# Mutating a nanobody against a NUDIX hydrolase

The target was a NUDIX hydrolase from Actinomycetes.

Target sequence: MGYVGSDLWELRQLVGHRLLALPGAQVIVLDSEGNALFQRRVDTGLWEIPAGSCEPGSSFAQTAVIELIEETGLSVDERDLEPFACLSAAEHHILEYPNGDRVHAFAMCFVVHTWTGSLRAEADEVVEFRWAPLIAPPSPTHGPTLEVLRLFDAYAASGRFQAG

Starting nanobody, numbered sequentially along the chain: QVQLVESGGGLVQAGGSLRLSCAASGFTAKIKRMWWYRQAPGKEREWVAAILASSGTSWYADSVKGRFTISRDNAKNTVYLQMNSLKPEDTAVYYCNVKTKVYSGIYDSYWGQGTQVTVSA

In silico complex, binder last:
Amino acid sequence: MGYVGSDLWELRQLVGHRLLALPGAQVIVLDSEGNALFQRRVDTGLWEIPAGSCEPGSSFAQTAVIELIEETGLSVDERDLEPFACLSAAEHHILEYPNGDRVHAFAMCFVVHTWTGSLRAEADEVVEFRWAPLIAPPSPTHGPTLEVLRLFDAYAASGRFQAG
Amino acid sequence: QVQLVESGGGLVQAGGSLRLSCAASGFTAKIKRMWWYRQAPGKEREWVAAILASSGTSWYADSVKGRFTISRDNAKNTVYLQMNSLKPEDTAVYYCNVKTKVYSGIYDSYWGQGTQVTVSA
Repeated sequence: MGYVGSDLWELRQLVGHRLLALPGAQVIVLDSEGNALFQRRVDTGLWEIPAGSCEPGSSFAQTAVIELIEETGLSVDERDLEPFACLSAAEHHILEYPNGDRVHAFAMCFVVHTWTGSLRAEADEVVEFRWAPLIAPPSPTHGPTLEVLRLFDAYAASGRFQAG
Repeated sequence: QVQLVESGGGLVQAGGSLRLSCAASGFTAKIKRMWWYRQAPGKEREWVAAILASSGTSWYADSVKGRFTISRDNAKNTVYLQMNSLKPEDTAVYYCNVKTKVYSGIYDSYWGQGTQVTVSA
């Protein structure tokens, strides 16, 4: 639930805890050794990849750039983002919050191999970072992140965009 | 109590400049993004410019690129919009919007009451 007087708070007063559809973006940052960047969330204690919801005025790619720099301090060029999947299936991407609110997230998933800047945890969001192989993500792992990793494996094997 | 107070609007002739300010107060959650929108009479509200509080990275709508500059002062929780080379088409109510992260990748936004900008031919 948002703060009193926010857009989200006002919407929830009208619709209660009904399921809302929300667009977002997620990013695999992949180094030359094949290790991906994972972050452990302050709020859940779970490991995931950088991600966040889209806002009016931003595209999926812009959202990915914004979330990456905000959460990790790493800057990327939109042109270096490679879309590989959309994670949308309700069985994999329904998010529930402690107050009972639910969203069905529709996330465009990108991989990027080139960035600038140095890792900097946003202290109220990220506890720590870890570089780890995609086949051995840090535990405990956010469930939707595991599905994104499976979609990436399928993309890497086929060269085809994955609709998950 | 959360407040967003816009100021700096007014009447200006084409080719002129105005500087808008939006002061944010009463937030307990960290402000992550600060945006400007505008709405001309009879039109949908449209995005103008955005800035990240953390890095200062900024973006602009095509219609204002090169003429408008967004900036922020994190110590004052204030966002600015410097508007140069104003055109009659820029006439609108300008709204400040700030975004906080509510939960796990979810943002919420807050709107100011708006400030009128009128650009005469």

All structures and binding outcomes here were computed, and none was measured in an assay.

## Asp108 to Glu

Mutating Asp108 to Glu in the binder's CDR3 loop was predicted to be neutral for binding. Both acids hydrogen-bonded to target Ser6, but the longer glutamate gave up aspartate's contacts with target Leu8. The binder also shifted, losing some contacts and gaining others, including a salt bridge from its Arg33 to target Glu122. These changes may have cancelled out. The starting design remained the parent, the design on which the next variant was built.

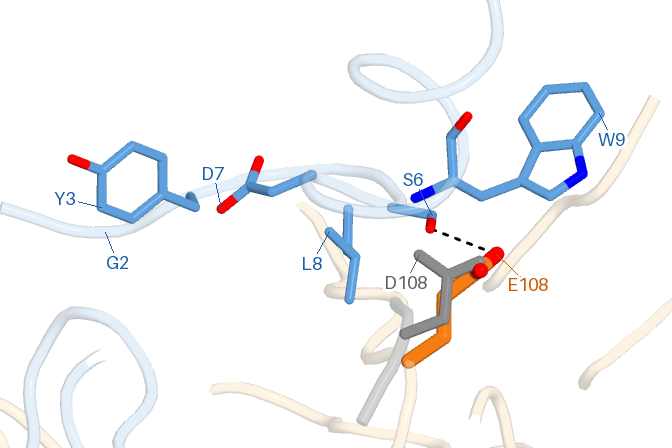
Asp108 to Glu near target Ser6 and Leu8, with the old side chain gray, the new one orange and target residues blue. The close-ups each come from a single predicted structure, whose polar contacts are dashed; the discussion ignores those that don't recur across predictions.

## Val102 to Leu and Tyr103 to His

With Val102 to Leu and Tyr103 to His, both in CDR3, predicted binding stayed put. Leucine lay against target Leu8 as valine had. Histidine kept tyrosine's contact with target Tyr97, but exchanged packing against target Pro98 for a hydrogen bond to target Asp101, apparently an even trade. Neither mutation was kept.

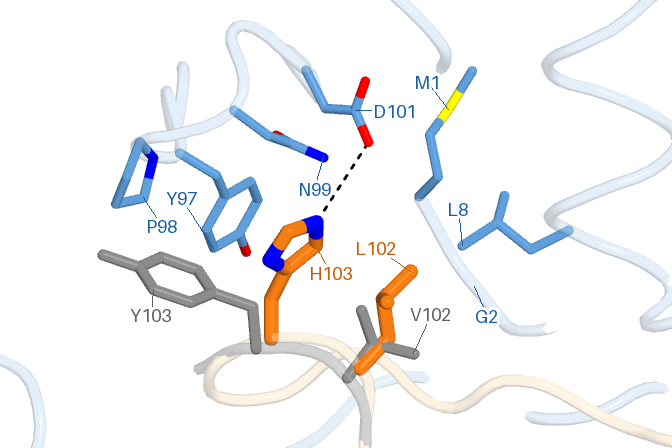
Val102 to Leu and Tyr103 to His, with target Leu8, Tyr97, Pro98 and Asp101.

## Ser55 to Thr and Ser109 to His

The variant combining Ser55 to Thr in CDR2 with Ser109 to His in CDR3 was modelled to bind much like the parent. Ser55 had only grazed target Ile69, and threonine found no lasting partner. His109 replaced a backbone hydrogen bond to target Asp7 with bonds to target Ser6 and Glu55. Next door, binder Tyr110 and Trp111 lost contacts, perhaps offsetting any gain. Both mutations were dropped.

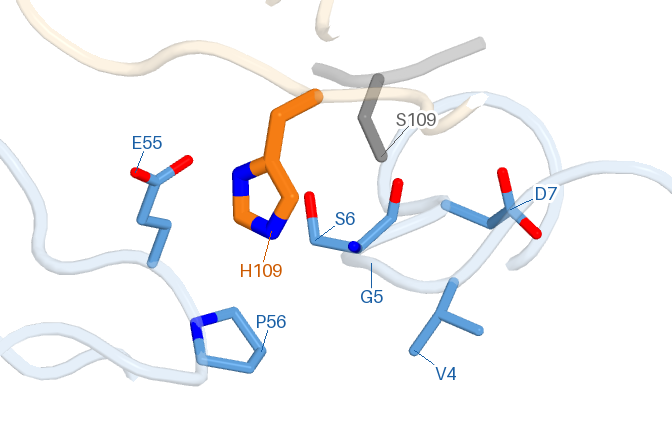
Ser109 to His, with target Ser6, Asp7 and Glu55.

## Gly105 to Asp and Ile106 to Val

Together, the CDR3 mutations Gly105 to Asp and Ile106 to Val were predicted to leave binding essentially unchanged. Glycine's backbone had hydrogen-bonded to target Ser53, whereas aspartate only brushed target Arg41 and Ser53. Valine still reached target Tyr97 but lost Leu22. New hydrogen bonds, from binder Ser54 to target Glu122 and from the binder's Ser104 backbone to target Arg41, may have compensated. The parent was retained.

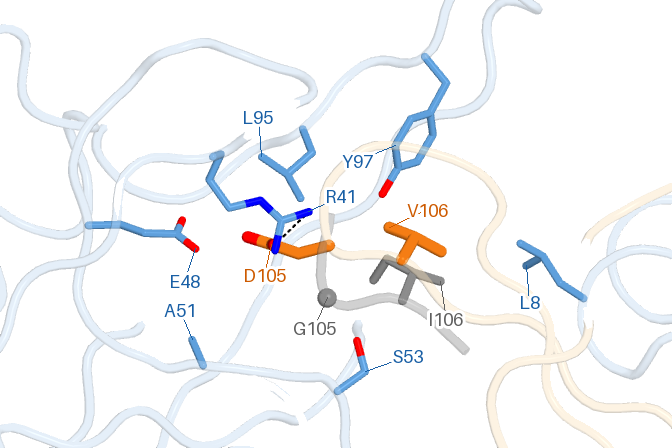
Gly105 to Asp and Ile106 to Val, with target Arg41, Ser53 and Tyr97.

## Val102 to Ile

Val102 to Ile in CDR3 was neutral for computed binding. Valine had rested against target Leu8, and isoleucine, although larger, made only a glancing contact. Together with the earlier leucine variant, this suggested that the exact shape of this hydrophobic side chain mattered little. Valine stayed.

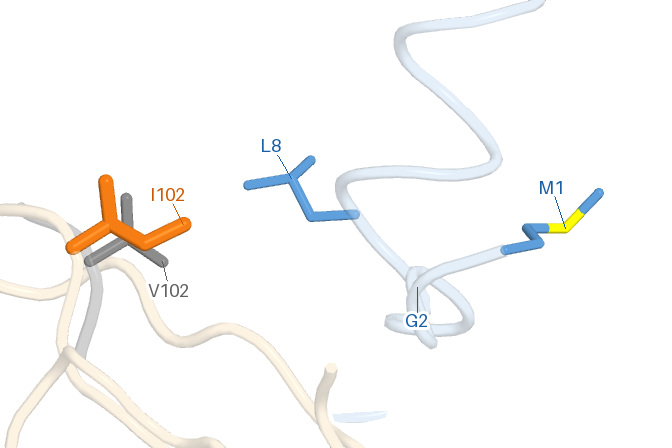
Val102 to Ile, with target Met1, Gly2 and Leu8.

## Ser104 to Gln

With Ser104 to Gln in CDR3, predicted binding went up. The backbone hydrogen bond to target Asp43 survived, and the longer side chain now packed against target Thr44 and Leu95. Binder Tyr103 also settled against target Asp43 and Thr44, binder Arg33 gained a salt bridge to target Glu55, and binder Lys101 no longer sat close to the similarly charged target Arg41. Glutamine's reach probably helped, along with these more favorable charge arrangements. This variant became the parent.

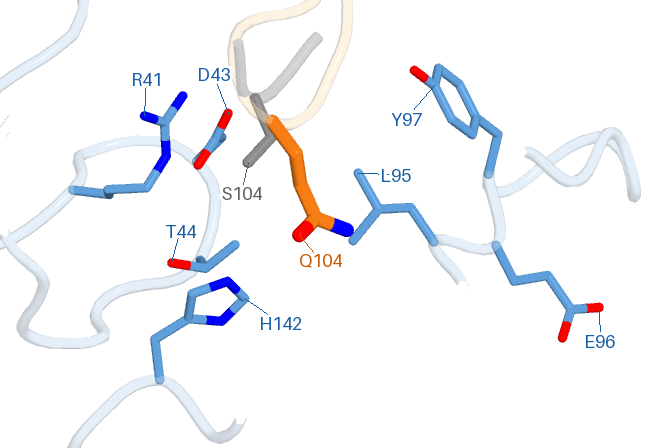
Ser104 to Gln, with target Asp43, Thr44 and Leu95.

## Ile106 to Val on the Gln104 parent

Carrying Ile106 to Val in CDR3, the nanobody was predicted to bind more loosely. Isoleucine had touched target Leu22, Ser53, Tyr97 and Val103, while valine, one carbon smaller, kept only Leu22 and Ser53. The binder shifted too, gaining some packing elsewhere but separating its Thr28 from target Tyr3 and its Arg33 from target Glu55. The cost may have come from poorer hydrophobic packing combined with that rearrangement. Isoleucine was retained.

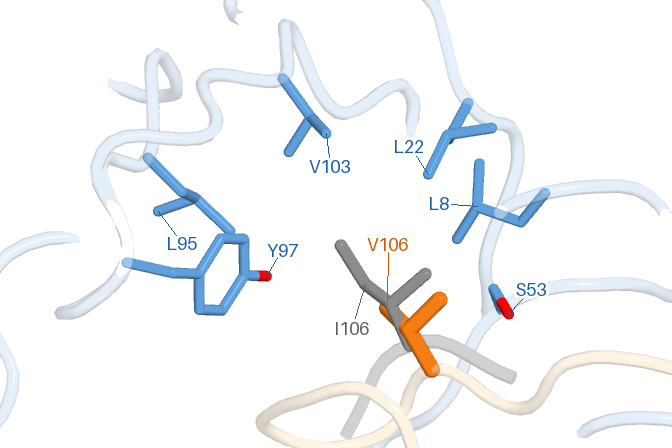
Ile106 to Val, with target Leu22, Ser53, Tyr97 and Val103.

## Ser55 to Arg and Gly105 to Asp

Ser55 to Arg in CDR2, paired with Gly105 to Asp in CDR3, was predicted to strengthen binding. Where serine had scarcely reached the target, arginine formed a salt bridge with target Glu122 and hydrogen-bonded to the backbone of target Ile69, Glu70 and Arg120. Asp105 paired with target Arg41 while preserving the backbone link to target Ser53.

These attractions apparently outweighed the like charges nearby, target Arg120 for the arginine and target Glu48 for the aspartate. Neither mutation was tried alone, so neither could take the credit, and Asp105 had made no salt bridge in its earlier pairing. Both were carried forward.

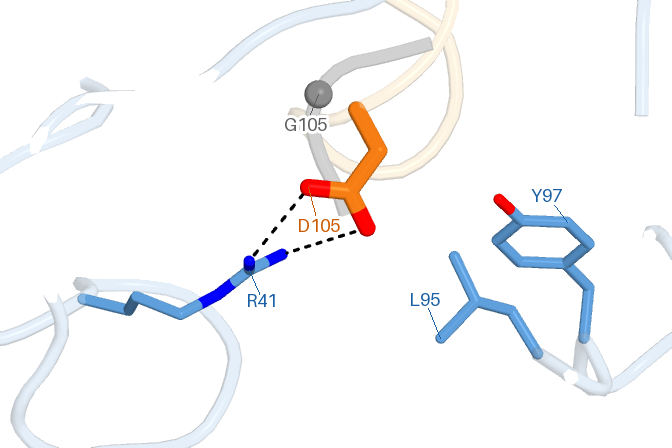
Gly105 to Asp, with target Arg41, Leu95 and Tyr97.

## Val102 to Ile and Ile106 to Leu

The CDR3 pair Val102 to Ile and Ile106 to Leu was computed to be neutral for binding. Binder residue 102 touched target Met1 before and after, and Leu106 covered target Leu22 and Tyr97 as isoleucine had. These conservative swaps seemed to preserve the hydrophobic fit, and added contacts with target Tyr3 brought no evident benefit. Neither mutation was adopted.

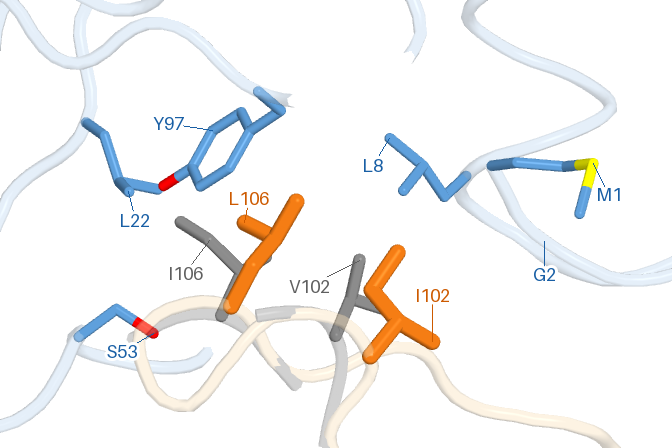
Val102 to Ile and Ile106 to Leu, with target Met1, Leu22 and Tyr97.

## Tyr107 to Ile

After Tyr107 to Ile in CDR3, predicted binding went up by a large margin. Tyrosine had lain against target Glu67 and Glu70 and hydrogen-bonded to both. Isoleucine instead packed against target Glu55, with its backbone bonded to target Ser53. Meanwhile, binder Lys101 gained a salt bridge to target Glu70, and binder Gln104 a hydrogen bond to target Asp43.

One plausible reading is that removing the bulky ring opened the acidic helix to a positively charged partner. A residue can make hydrogen bonds and still stand in the way of a better arrangement. This variant became the parent.

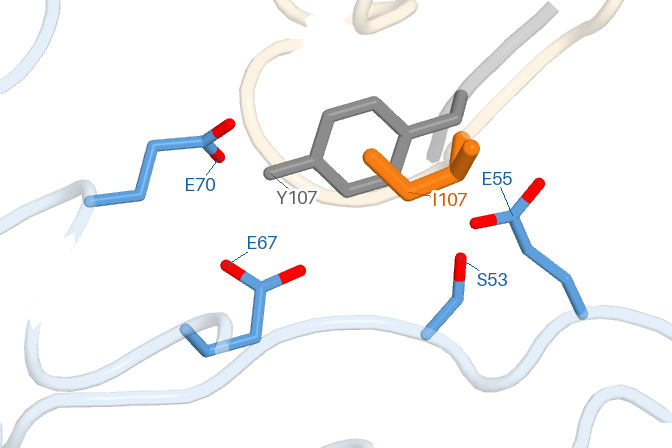
Tyr107 to Ile, with target Ser53, Glu55, Glu67 and Glu70.

## Ser54 to Met

With Ser54 to Met in CDR2, the variant was expected to bind about as tightly as the parent. Serine's hydrogen bond to target Glu122 gave way to methionine packing against the same residue, and binder Lys30 lost its salt bridge to target Asp124. The extra packing may have just covered those polar losses. Serine stayed.

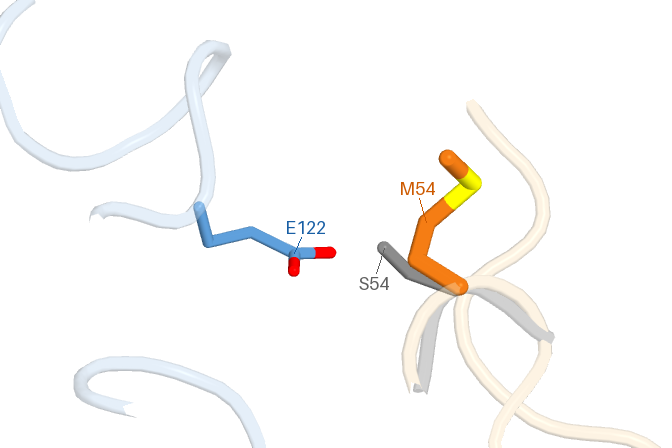
Ser54 to Met beside target Glu122.

## Ile106 to Val on the Ile107 parent

On this parent, Ile106 to Val in CDR3 was predicted to leave binding about the same. Valine kept target Leu22 but lost Tyr97, and binder Asp105 lost its hydrogen bond to that tyrosine. Losing target Tyr97 therefore could not by itself explain the earlier penalty for valine. This time the binder did not shift, suggesting that the mutation's cost depended on its surroundings. It was not kept.

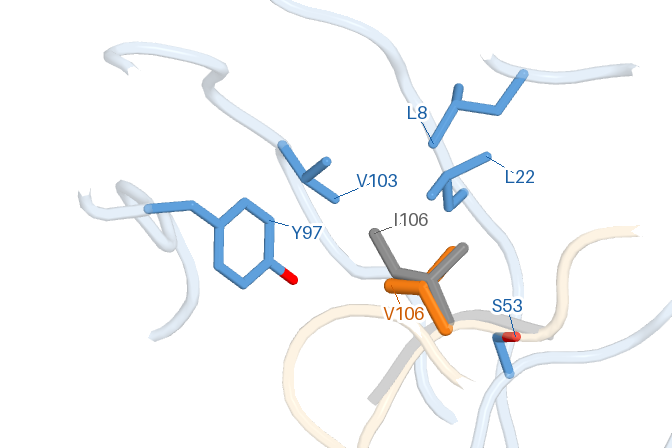
Ile106 to Val, with target Leu8, Leu22 and Tyr97.

## Tyr110 to Phe

Tyr110 to Phe, at the end of CDR3, was neutral for predicted binding. Both rings lay against target Tyr3, Gly5 and Ser6. Phenylalanine lacks only tyrosine's hydroxyl, so that group seemed dispensable here. The parent was unchanged.

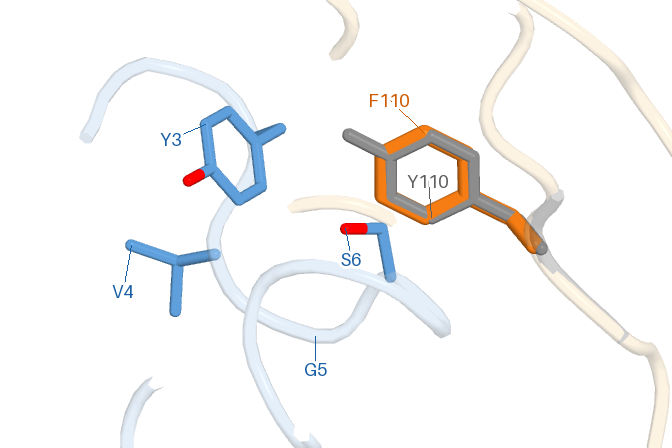
Tyr110 to Phe, with target Tyr3, Gly5 and Ser6.

## Leu52 to Ile

With Leu52 to Ile in CDR2, computed binding held steady. Isoleucine kept leucine's contact with target Glu70 and added Ile69, while binder Arg33 gained packing against target Ile66. However, binder Arg55 lost its hydrogen bond to the target's Glu71 backbone, as did binder Gln104 with target Asp43, possibly balancing the gains. Leucine was retained.

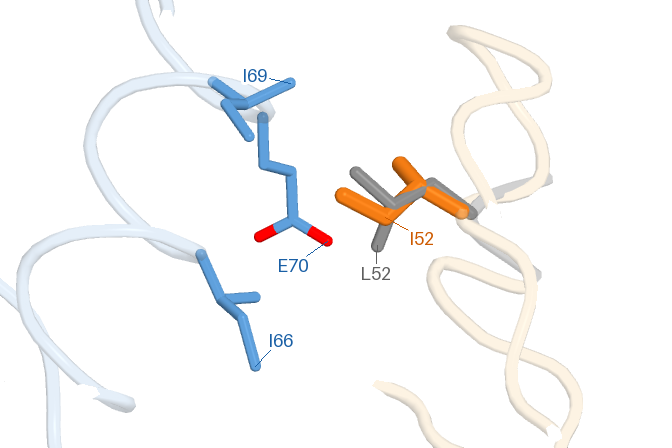
Leu52 to Ile, with target Ile66, Ile69 and Glu70.

## Tyr103 to Phe and Ile107 to Val

The variant with Tyr103 to Phe and Ile107 to Val, both in CDR3, was modelled to bind much as the parent did. Phenylalanine still lay against target Tyr97 and Pro98, and it touched target Asn99 where tyrosine had made a hydrogen bond. Valine reproduced isoleucine's contacts with target Ser53 and Glu55, suggesting that either compact, branched side chain fitted. Neither mutation was carried forward.

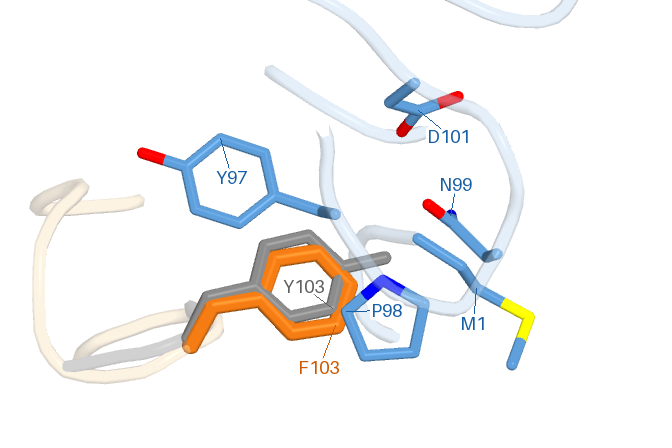
Tyr103 to Phe, with target Tyr97, Pro98 and Asn99.

## The final design and what the target favored

The best design carried Ser55 to Arg, Ser104 to Gln, Gly105 to Asp and Tyr107 to Ile. Its interface was confidently modelled, and its predicted binding was far better than that of the starting nanobody.

Final sequence: QVQLVESGGGLVQAGGSLRLSCAASGFTAKIKRMWWYRQAPGKEREWVAAILASRGTSWYADSVKGRFTISRDNAKNTVYLQMNSLKPEDTAVYYCNVKTKVYQDIIDSYWGQGTQVTVSA

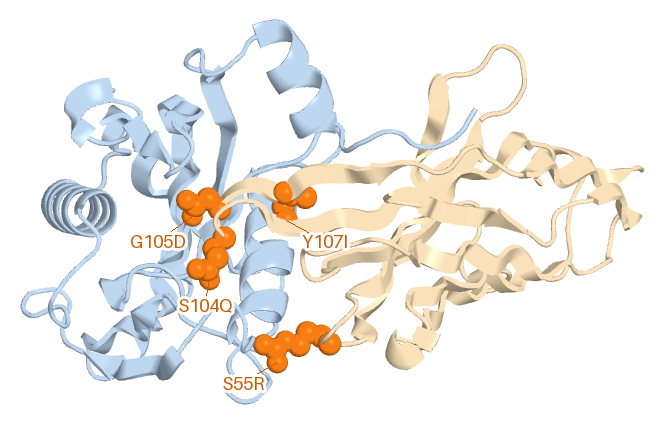
The final complex, with the target pale blue, the binder pale orange and side chains that differ from the start as orange spheres.

The predictions favored positive side chains facing the target's acidic surface. Binder Lys30, Lys32, Arg33, Arg55, Lys99 and Lys101 formed salt bridges across target Glu55, the helix bearing Glu67, Glu70 and Glu71, and the loop bearing Glu122, Asp124 and Glu125.

Within CDR3, they favored a compact, branched residue at 107, glutamine over serine at 104, and aspartate at 105 facing target Arg41, at least alongside binder Arg55. An aromatic ring at binder position 103 and isoleucine or leucine at 106 covered target Tyr97. Binder residues 108 to 111 held the target's N-terminal segment through hydrogen bonds and packing, with either tyrosine or phenylalanine at 110.

The predictions argued against tyrosine at binder position 107, and for caution with valine at 106, which was harmful in one setting and tolerated in others. Conservative swaps at binder positions 52, 102, 108 and 110 offered no predicted gain.